Biochemist: The target is a DUF4286 family protein from Bergeyella cardium, with this sequence: MSILSLTFHCPEAVIKNWEKYFNQQLLQSIQGFKSVHQHIFSEIYSEMINEGKNYNLLLFFSTSSDRDDFLNSELLHLKDTIETIFSGEVMTFATLLNAISSSL

The starting binder is a nanobody: EVQLQASGGGLVQAGGSLRLSCAASRSLSDLLIMGWYRQAPGKQRELVASILIGGRIYYPDSVKGRFAISRDNAENTVYLQMNSLKPEDTAVYYCNTIDRDGDSFWGQGTQVTVSS

Predicted structure:
């Protein structure tokens, strides 16, 4: 099972608009990611948050080939979209995970 | 605050073409993203074309090379040219935009039916 972990850092000034974007657009877009058979979208909860909010999106793929195709297509478009809406203020980090064990 | 009016759907034979139109109630220069989505019965809504304010365009593989999105700023209208249509393209098509404030707006759907 191949997993893509996307972490979004939203400075305080953009949190309101980010939450509007994910509720109105991002959640809908995730449903249309055909190579993704499961997702988990979460707010990152930390007692040591200094400023802003962090969010995580886990995307689950059947094969690493499907994940690689996503990285070179849908992910690039998603990053372009976020860059356009937020003028580069939302930071996005991608981490590739290969499951060693899962009960999902 | 942004009204979108989609039109141009209909019944067409496989291999045929249709052109969808999406008229916006505001200048396209005030809209960050325009997109076309489709939803077939029992399926999730999916993106089929997107154009960003800077002109960058995206198509998923399922329609790349057959569909073309374009815009006419003078008419405040975005188009979807659909060529080489297949029965699998049968769906309700929706246009969508995200404005400068980050608000998302959807047009009413227009039915496209492709017969074999």

Where does it sit?

Structural biologist: Against target helices, with CDR3 near the target's K20, Q24 and Q25, and CDR2 near its H77 and D80. Numbering is sequential along each chain, not by an antibody scheme. All structures and outcomes here are computed predictions, plausible but never measured.

Biochemist: Each trial builds on the incumbent, the best design so far. The binder's S104, in CDR3, hydrogen-bonds to the target's Q25 and, through its backbone, to Q24. I can only afford changes that improve binding. Does S104→R qualify?

Structural biologist: It doesn't; predicted binding drops sharply. No reliable bound arrangement emerges, perhaps because arginine is too long for the space beside those glutamines.

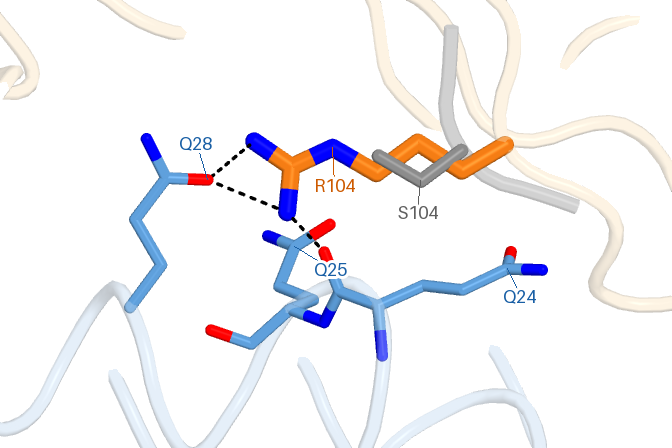
S104→R beside the target's Q24, Q25 and Q28, with the old side chain gray, the new one orange and target residues blue. Here and below, any dashes link polar atoms that lie close in one sampled model; some don't hold up in repeat predictions, and the text doesn't count them.

Biochemist: In CDR2, Y58 rests against the target's H77. Does Y58→R retain, exceed or fall short of the incumbent's binding?

Structural biologist: It falls far short in the prediction, again without a trustworthy placement. A flexible, charged chain is probably a poor substitute for a flat ring against histidine.

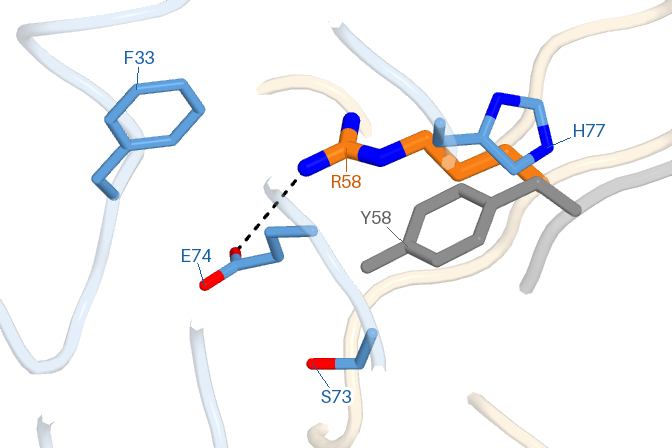
Y58→R near the target's S73, E74 and H77.

Biochemist: Also in CDR2, L52 leans on the target's D80, while G54 and I57 make no lasting contact. Does L52→F/G54→S/I57→T hold on more tightly?

Structural biologist: Seemingly yes, by prediction, and it becomes the incumbent. F52 spreads across the target's H77, D80, T81 and T84, while S54 and T57 stay out of contact. The binder's S50 gains a hydrogen bond to H77, and its L32 reaches T84. The broader ring is a plausible cause, but this trial cannot separate the changes.

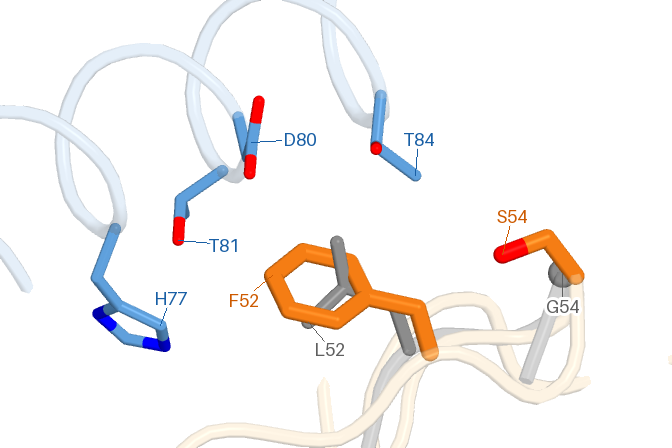
L52→F and G54→S with the target's H77, D80, T81 and T84.

Biochemist: S104 keeps its hydrogen bonds to the target's Q24 and Q25, but no longer nestles against Q24. What's the likely effect of S104→T?

Structural biologist: Likely a gain in binding, so it is carried forward. T104 gives up the Q25 bond, keeps the backbone bond and restores packing against Q24. The binder's D103 also bonds to Q24, and its W106 meets Q28. The added methyl may improve the fit without much bulk.

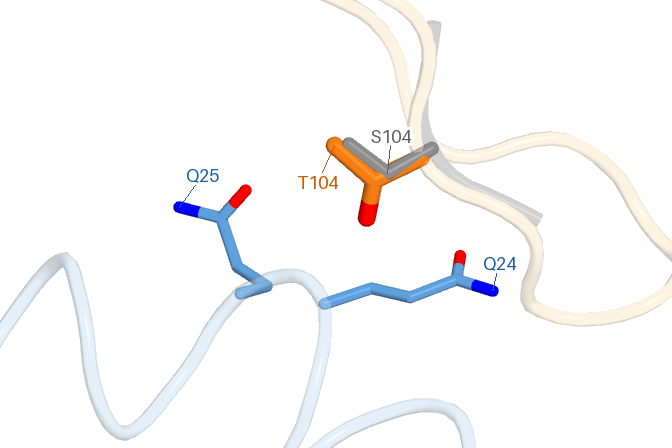
S104→T beside the target's Q24 and Q25.

Biochemist: S50, in CDR2, touches and hydrogen-bonds to the target's H77. Does S50→P earn a place in my budget?

Structural biologist: No; modelled binding goes down steeply. Proline still touches H77 but has no hydroxyl to bond with it, and the binder's D103 loses its bond to Q24. Proline may also distort the strand.

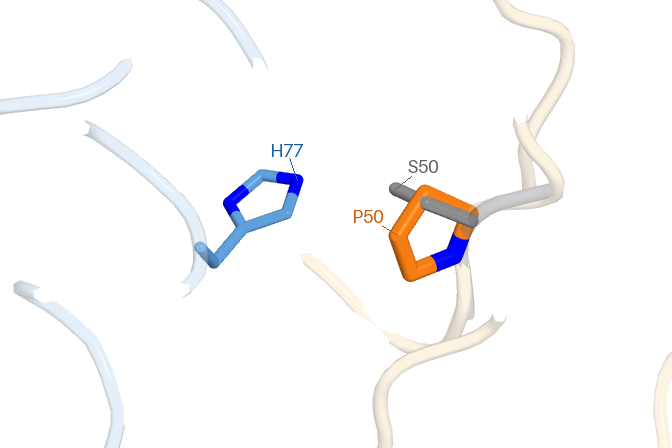
S50→P next to the target's H77.

Biochemist: F52 covers the target's H77, D80, T81 and T84, S54 has no steady partner, and T104 sits against Q24. How does F52→T/S54→D/T104→S compare with the incumbent?

Structural biologist: Its predicted binding falls short. T52 reaches only T84, and D54 finds no partner. S104 recovers the Q25 bond, and the binder's R56 gains one to T84. Losing the ring and reversing the helpful threonine change could both contribute.

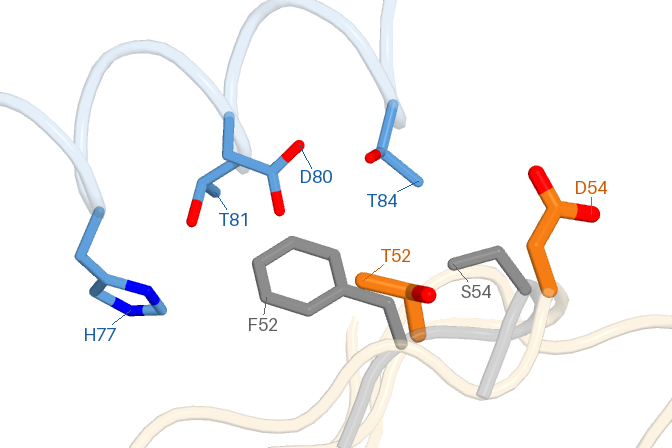
F52→T and S54→D with the target's H77, D80, T81 and T84.

Biochemist: R56, in CDR2, forms a salt bridge with the target's D80. Does R56→L grip more tightly?

Structural biologist: Seemingly not; the computed grip loosens greatly, and the nanobody has no convincing position on the target. Leucine cannot pair with aspartate, which suggests that the charge pair anchors this loop.

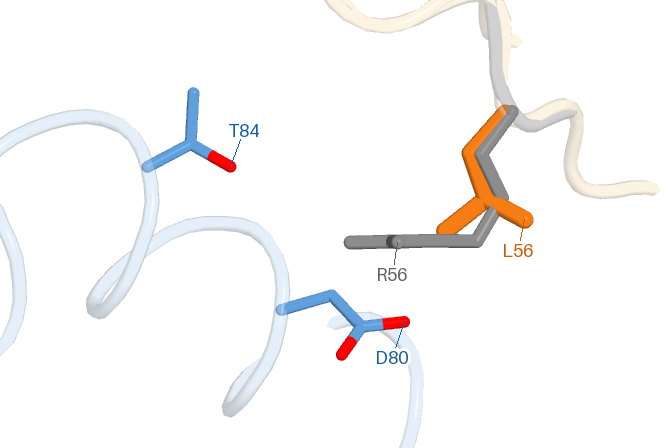
R56→L, laid onto the earlier design's pose, near the target's D80 and T84.

Biochemist: Back to S50 and its hydrogen bond to the target's H77. What should I expect from S50→T?

Structural biologist: Likely no real change in binding, so serine stays. Threonine touches and bonds to H77 in the same way. Its hydroxyl apparently does the same job, and the methyl adds little.

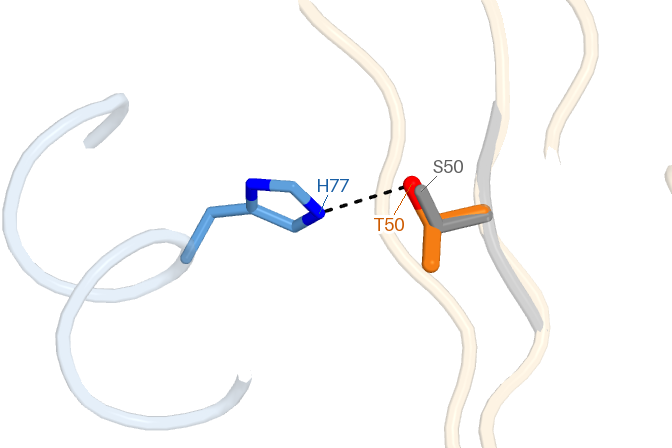
S50→T next to the target's H77.

Biochemist: Y58 now lies against the target's S73 as well as H77. Does Y58→S qualify as an improvement?

Structural biologist: It doesn't; expected binding goes down a long way. Serine keeps some contact with H77 but loses S73. Taken with the arginine result, this suggests that the broad ring matters.

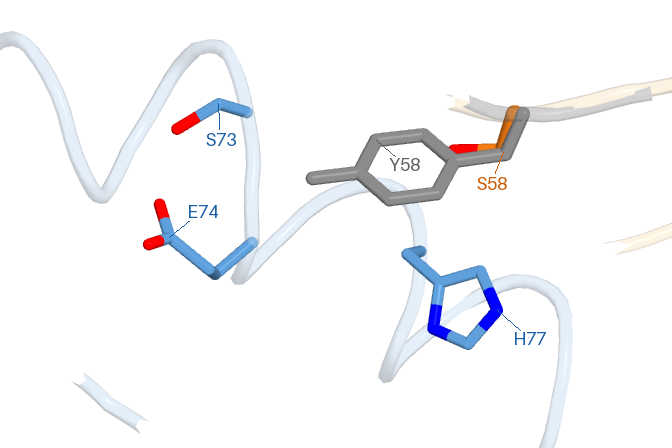
Y58→S near the target's S73, E74 and H77.

Biochemist: S50 offers the target's H77 a hydroxyl, and tyrosine has one too. Does S50→Y retain, exceed or fall short of the incumbent's binding?

Structural biologist: It is predicted to fall far short, with no dependable complex. The ring probably crowds the interface and carries the hydroxyl too far out. This position seems to need both small size and a hydrogen bond.

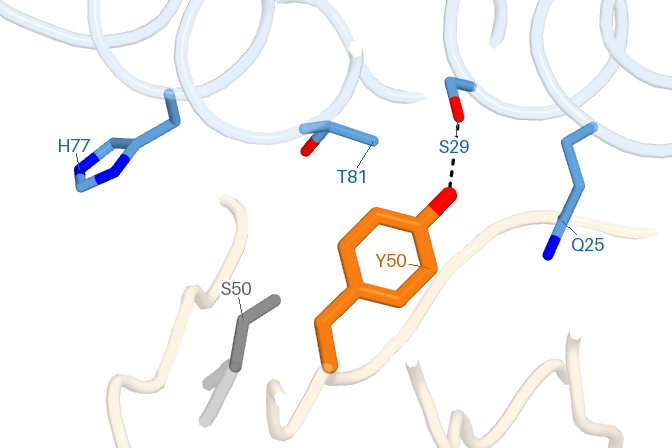
S50→Y among the target's Q25, S29, H77 and T81.

Biochemist: G102, in CDR3, only grazes the target's K20, Y21, Q24 and I85. Does G102→P hold the target more tightly?

Structural biologist: Seemingly yes, with a large predicted gain, making it the new incumbent. P102 settles against the target's N17 and I85. Its ring supplies nonpolar surface that glycine lacks, and may also stiffen the loop in a shape suited to binding.

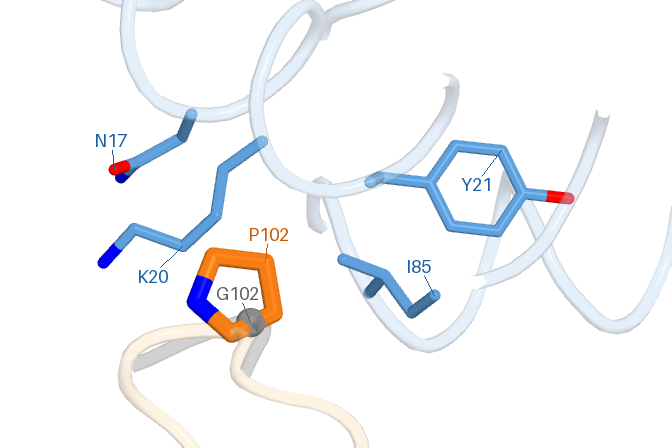
G102→P with the target's N17, K20, Y21 and I85.

Biochemist: N96, at the base of CDR3, hydrogen-bonds to the target's Q25. What's the likely effect of N96→P?

Structural biologist: Likely a large loss in binding. P96 makes no lasting contact with the target. It removes the amide that paired with Q25 and may strain the strand leading into the loop.

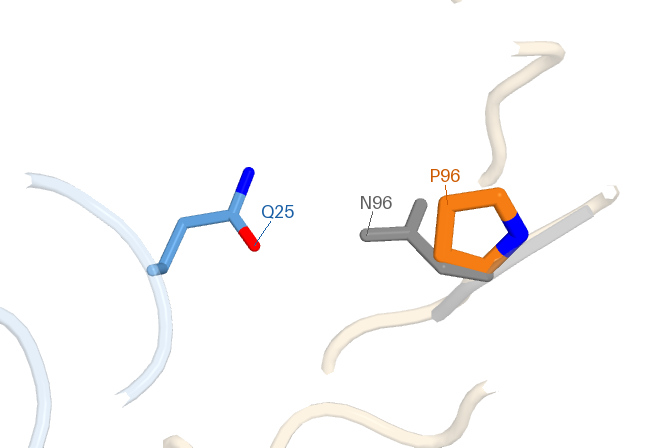
N96→P near the target's Q25.

Biochemist: I33, in CDR1, touches the target's T81 and I85. F52 spans its patch from H77 to T84, and D103 pairs with K20 and bonds to Q24. Is I33→L/F52→G/D103→E worth my budget?

Structural biologist: It isn't; predicted binding falls heavily. L33 adds T84, and E103 keeps both polar links. But G52 loses the whole patch, and the binder's L47 and S50 both leave H77. The missing ring is the main suspect, though it isn't isolated here.

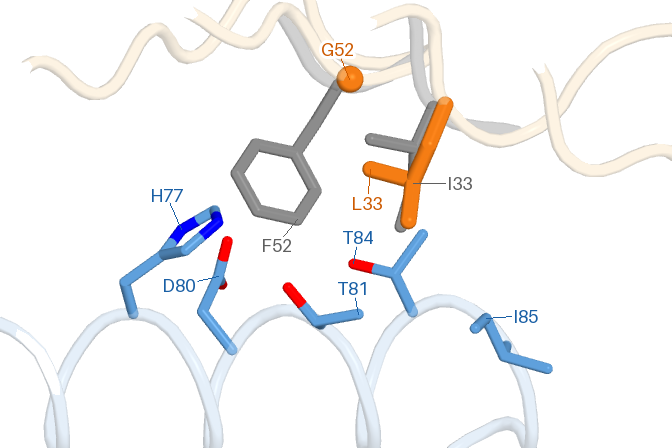
I33→L and F52→G with the target's H77, D80, T81, T84 and I85.

Biochemist: D101, in CDR3, hydrogen-bonds through its backbone to the target's K20. Where does D101→S stand against the incumbent?

Structural biologist: It retains about the same modelled binding, and isn't adopted. Serine makes the same backbone bond, so the acidic side chain appears to contribute little.

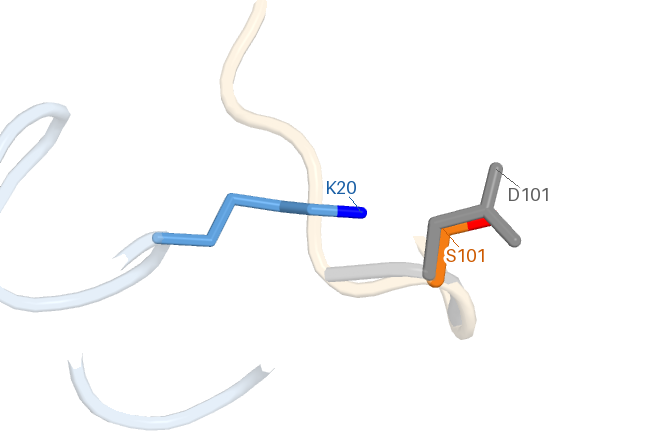
D101→S beside the target's K20.

Biochemist: I98, also in CDR3, fits against the target's Q25 and I85. Does I98→Y tighten the hold?

Structural biologist: Seemingly not; the predicted hold is much looser. Tyrosine adds contact with the target's Y21 and bonds to Q25. However, the binder's N96 loses Q25, its L32 loses I85, and the backbone bond to K20 shifts from D101 to P102. The larger ring may win its contacts by displacing its neighbours.

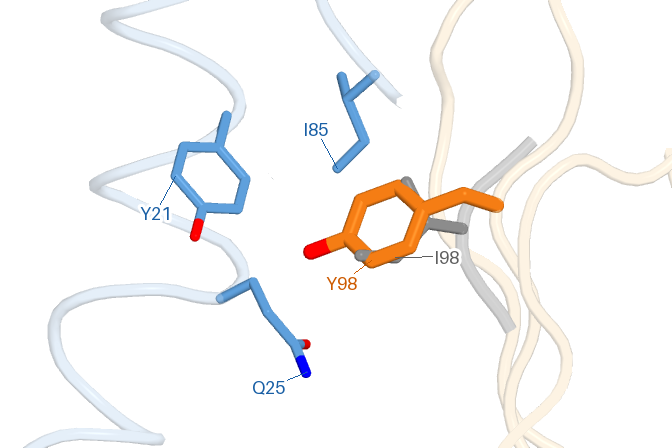
I98→Y with the target's Y21, Q25 and I85.

Biochemist: Return to D101 and its backbone bond to the target's K20. What is D101→G likely to do?

Structural biologist: Likely nothing much to binding, so the incumbent stands. The bond survives with no side chain at all, consistent with the backbone doing the work.

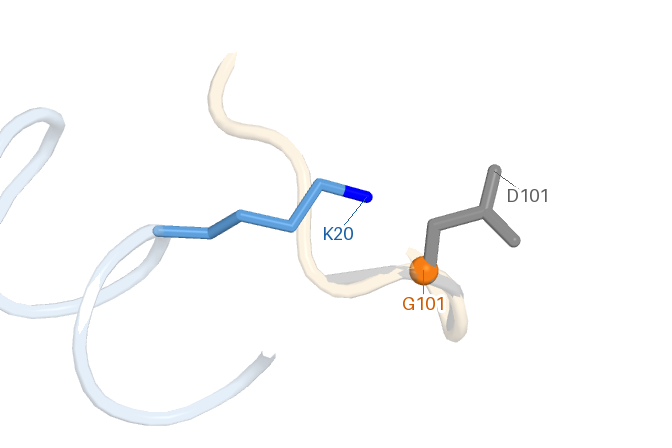
D101→G beside the target's K20.

Biochemist: L32, in CDR1, touches the target's I85. D103 engages K20 and Q24, and T104 sits against Q24. Does L32→I/D103→S/T104→Y qualify for the budget?

Structural biologist: It doesn't; computed binding drops sharply. I32 adds T84, while S103 trades the salt bridge for a hydrogen bond to K20 and loses Q24. Y104 spreads over K20, Y21, Q24 and Q25 without the backbone bond, and the binder's N96 and I98 both lose Q25. Crowding and the lost charge could each be responsible.

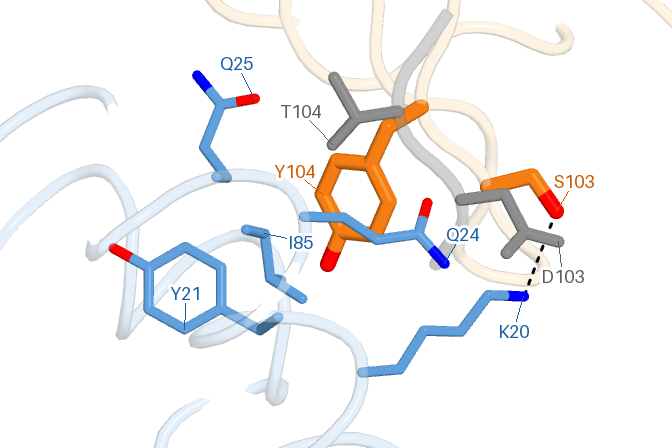
T104→Y and D103→S with the target's K20, Y21, Q24, Q25 and I85.

Biochemist: Which design comes out best overall?

Structural biologist: The one carrying L52→F/G54→S/I57→T/G102→P/S104→T. It is predicted to bind far better than the start, with a confidently modelled interface. Its sequence is: EVQLQASGGGLVQAGGSLRLSCAASRSLSDLLIMGWYRQAPGKQRELVASIFISGRTYYPDSVKGRFAISRDNAENTVYLQMNSLKPEDTAVYYCNTIDRDPDTFWGQGTQVTVSS

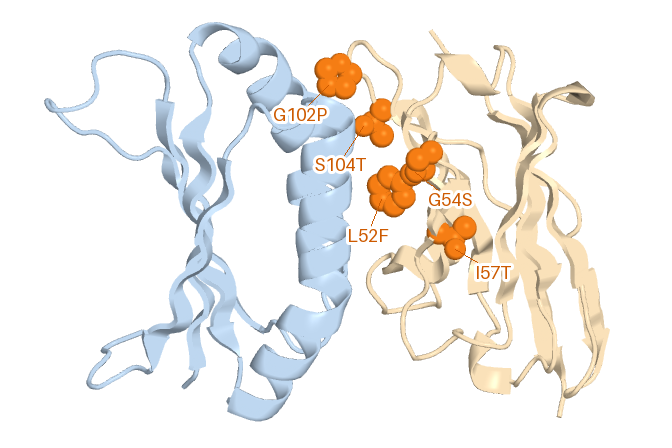
The whole final complex, with the target pale blue, the binder pale orange and side chains that differ from the start as orange spheres.

Biochemist: So what does this target want from a binder?

Structural biologist: Around the target's H77 and D80, the predictions favor a small hydroxyl side chain at binder position 50, a positive charge at 56 and tyrosine at 58. They also favor phenylalanine at 52, although that position only ever changed alongside others.

In CDR3 they favor an amide at 96 for the target's Q25, compact isoleucine at 98, proline at 102 against N17 and I85, and threonine at 104 against Q24. An acid at 103 facing K20 looks useful but was never tested alone. Position 101 works through its backbone and tolerates serine or glycine. The binder's L32 and I33 add nonpolar contact with I85, while framework residues Y37, Q44, L47 and W106 complete the interface.

The predictions argue against bulky residues at 50, 98 and 104, proline in place of the hydrogen-bonding residues at 50 and 96, and removing the rings or the arginine from CDR2. Extra contacts seem to help only when the neighbouring ones stay largely intact.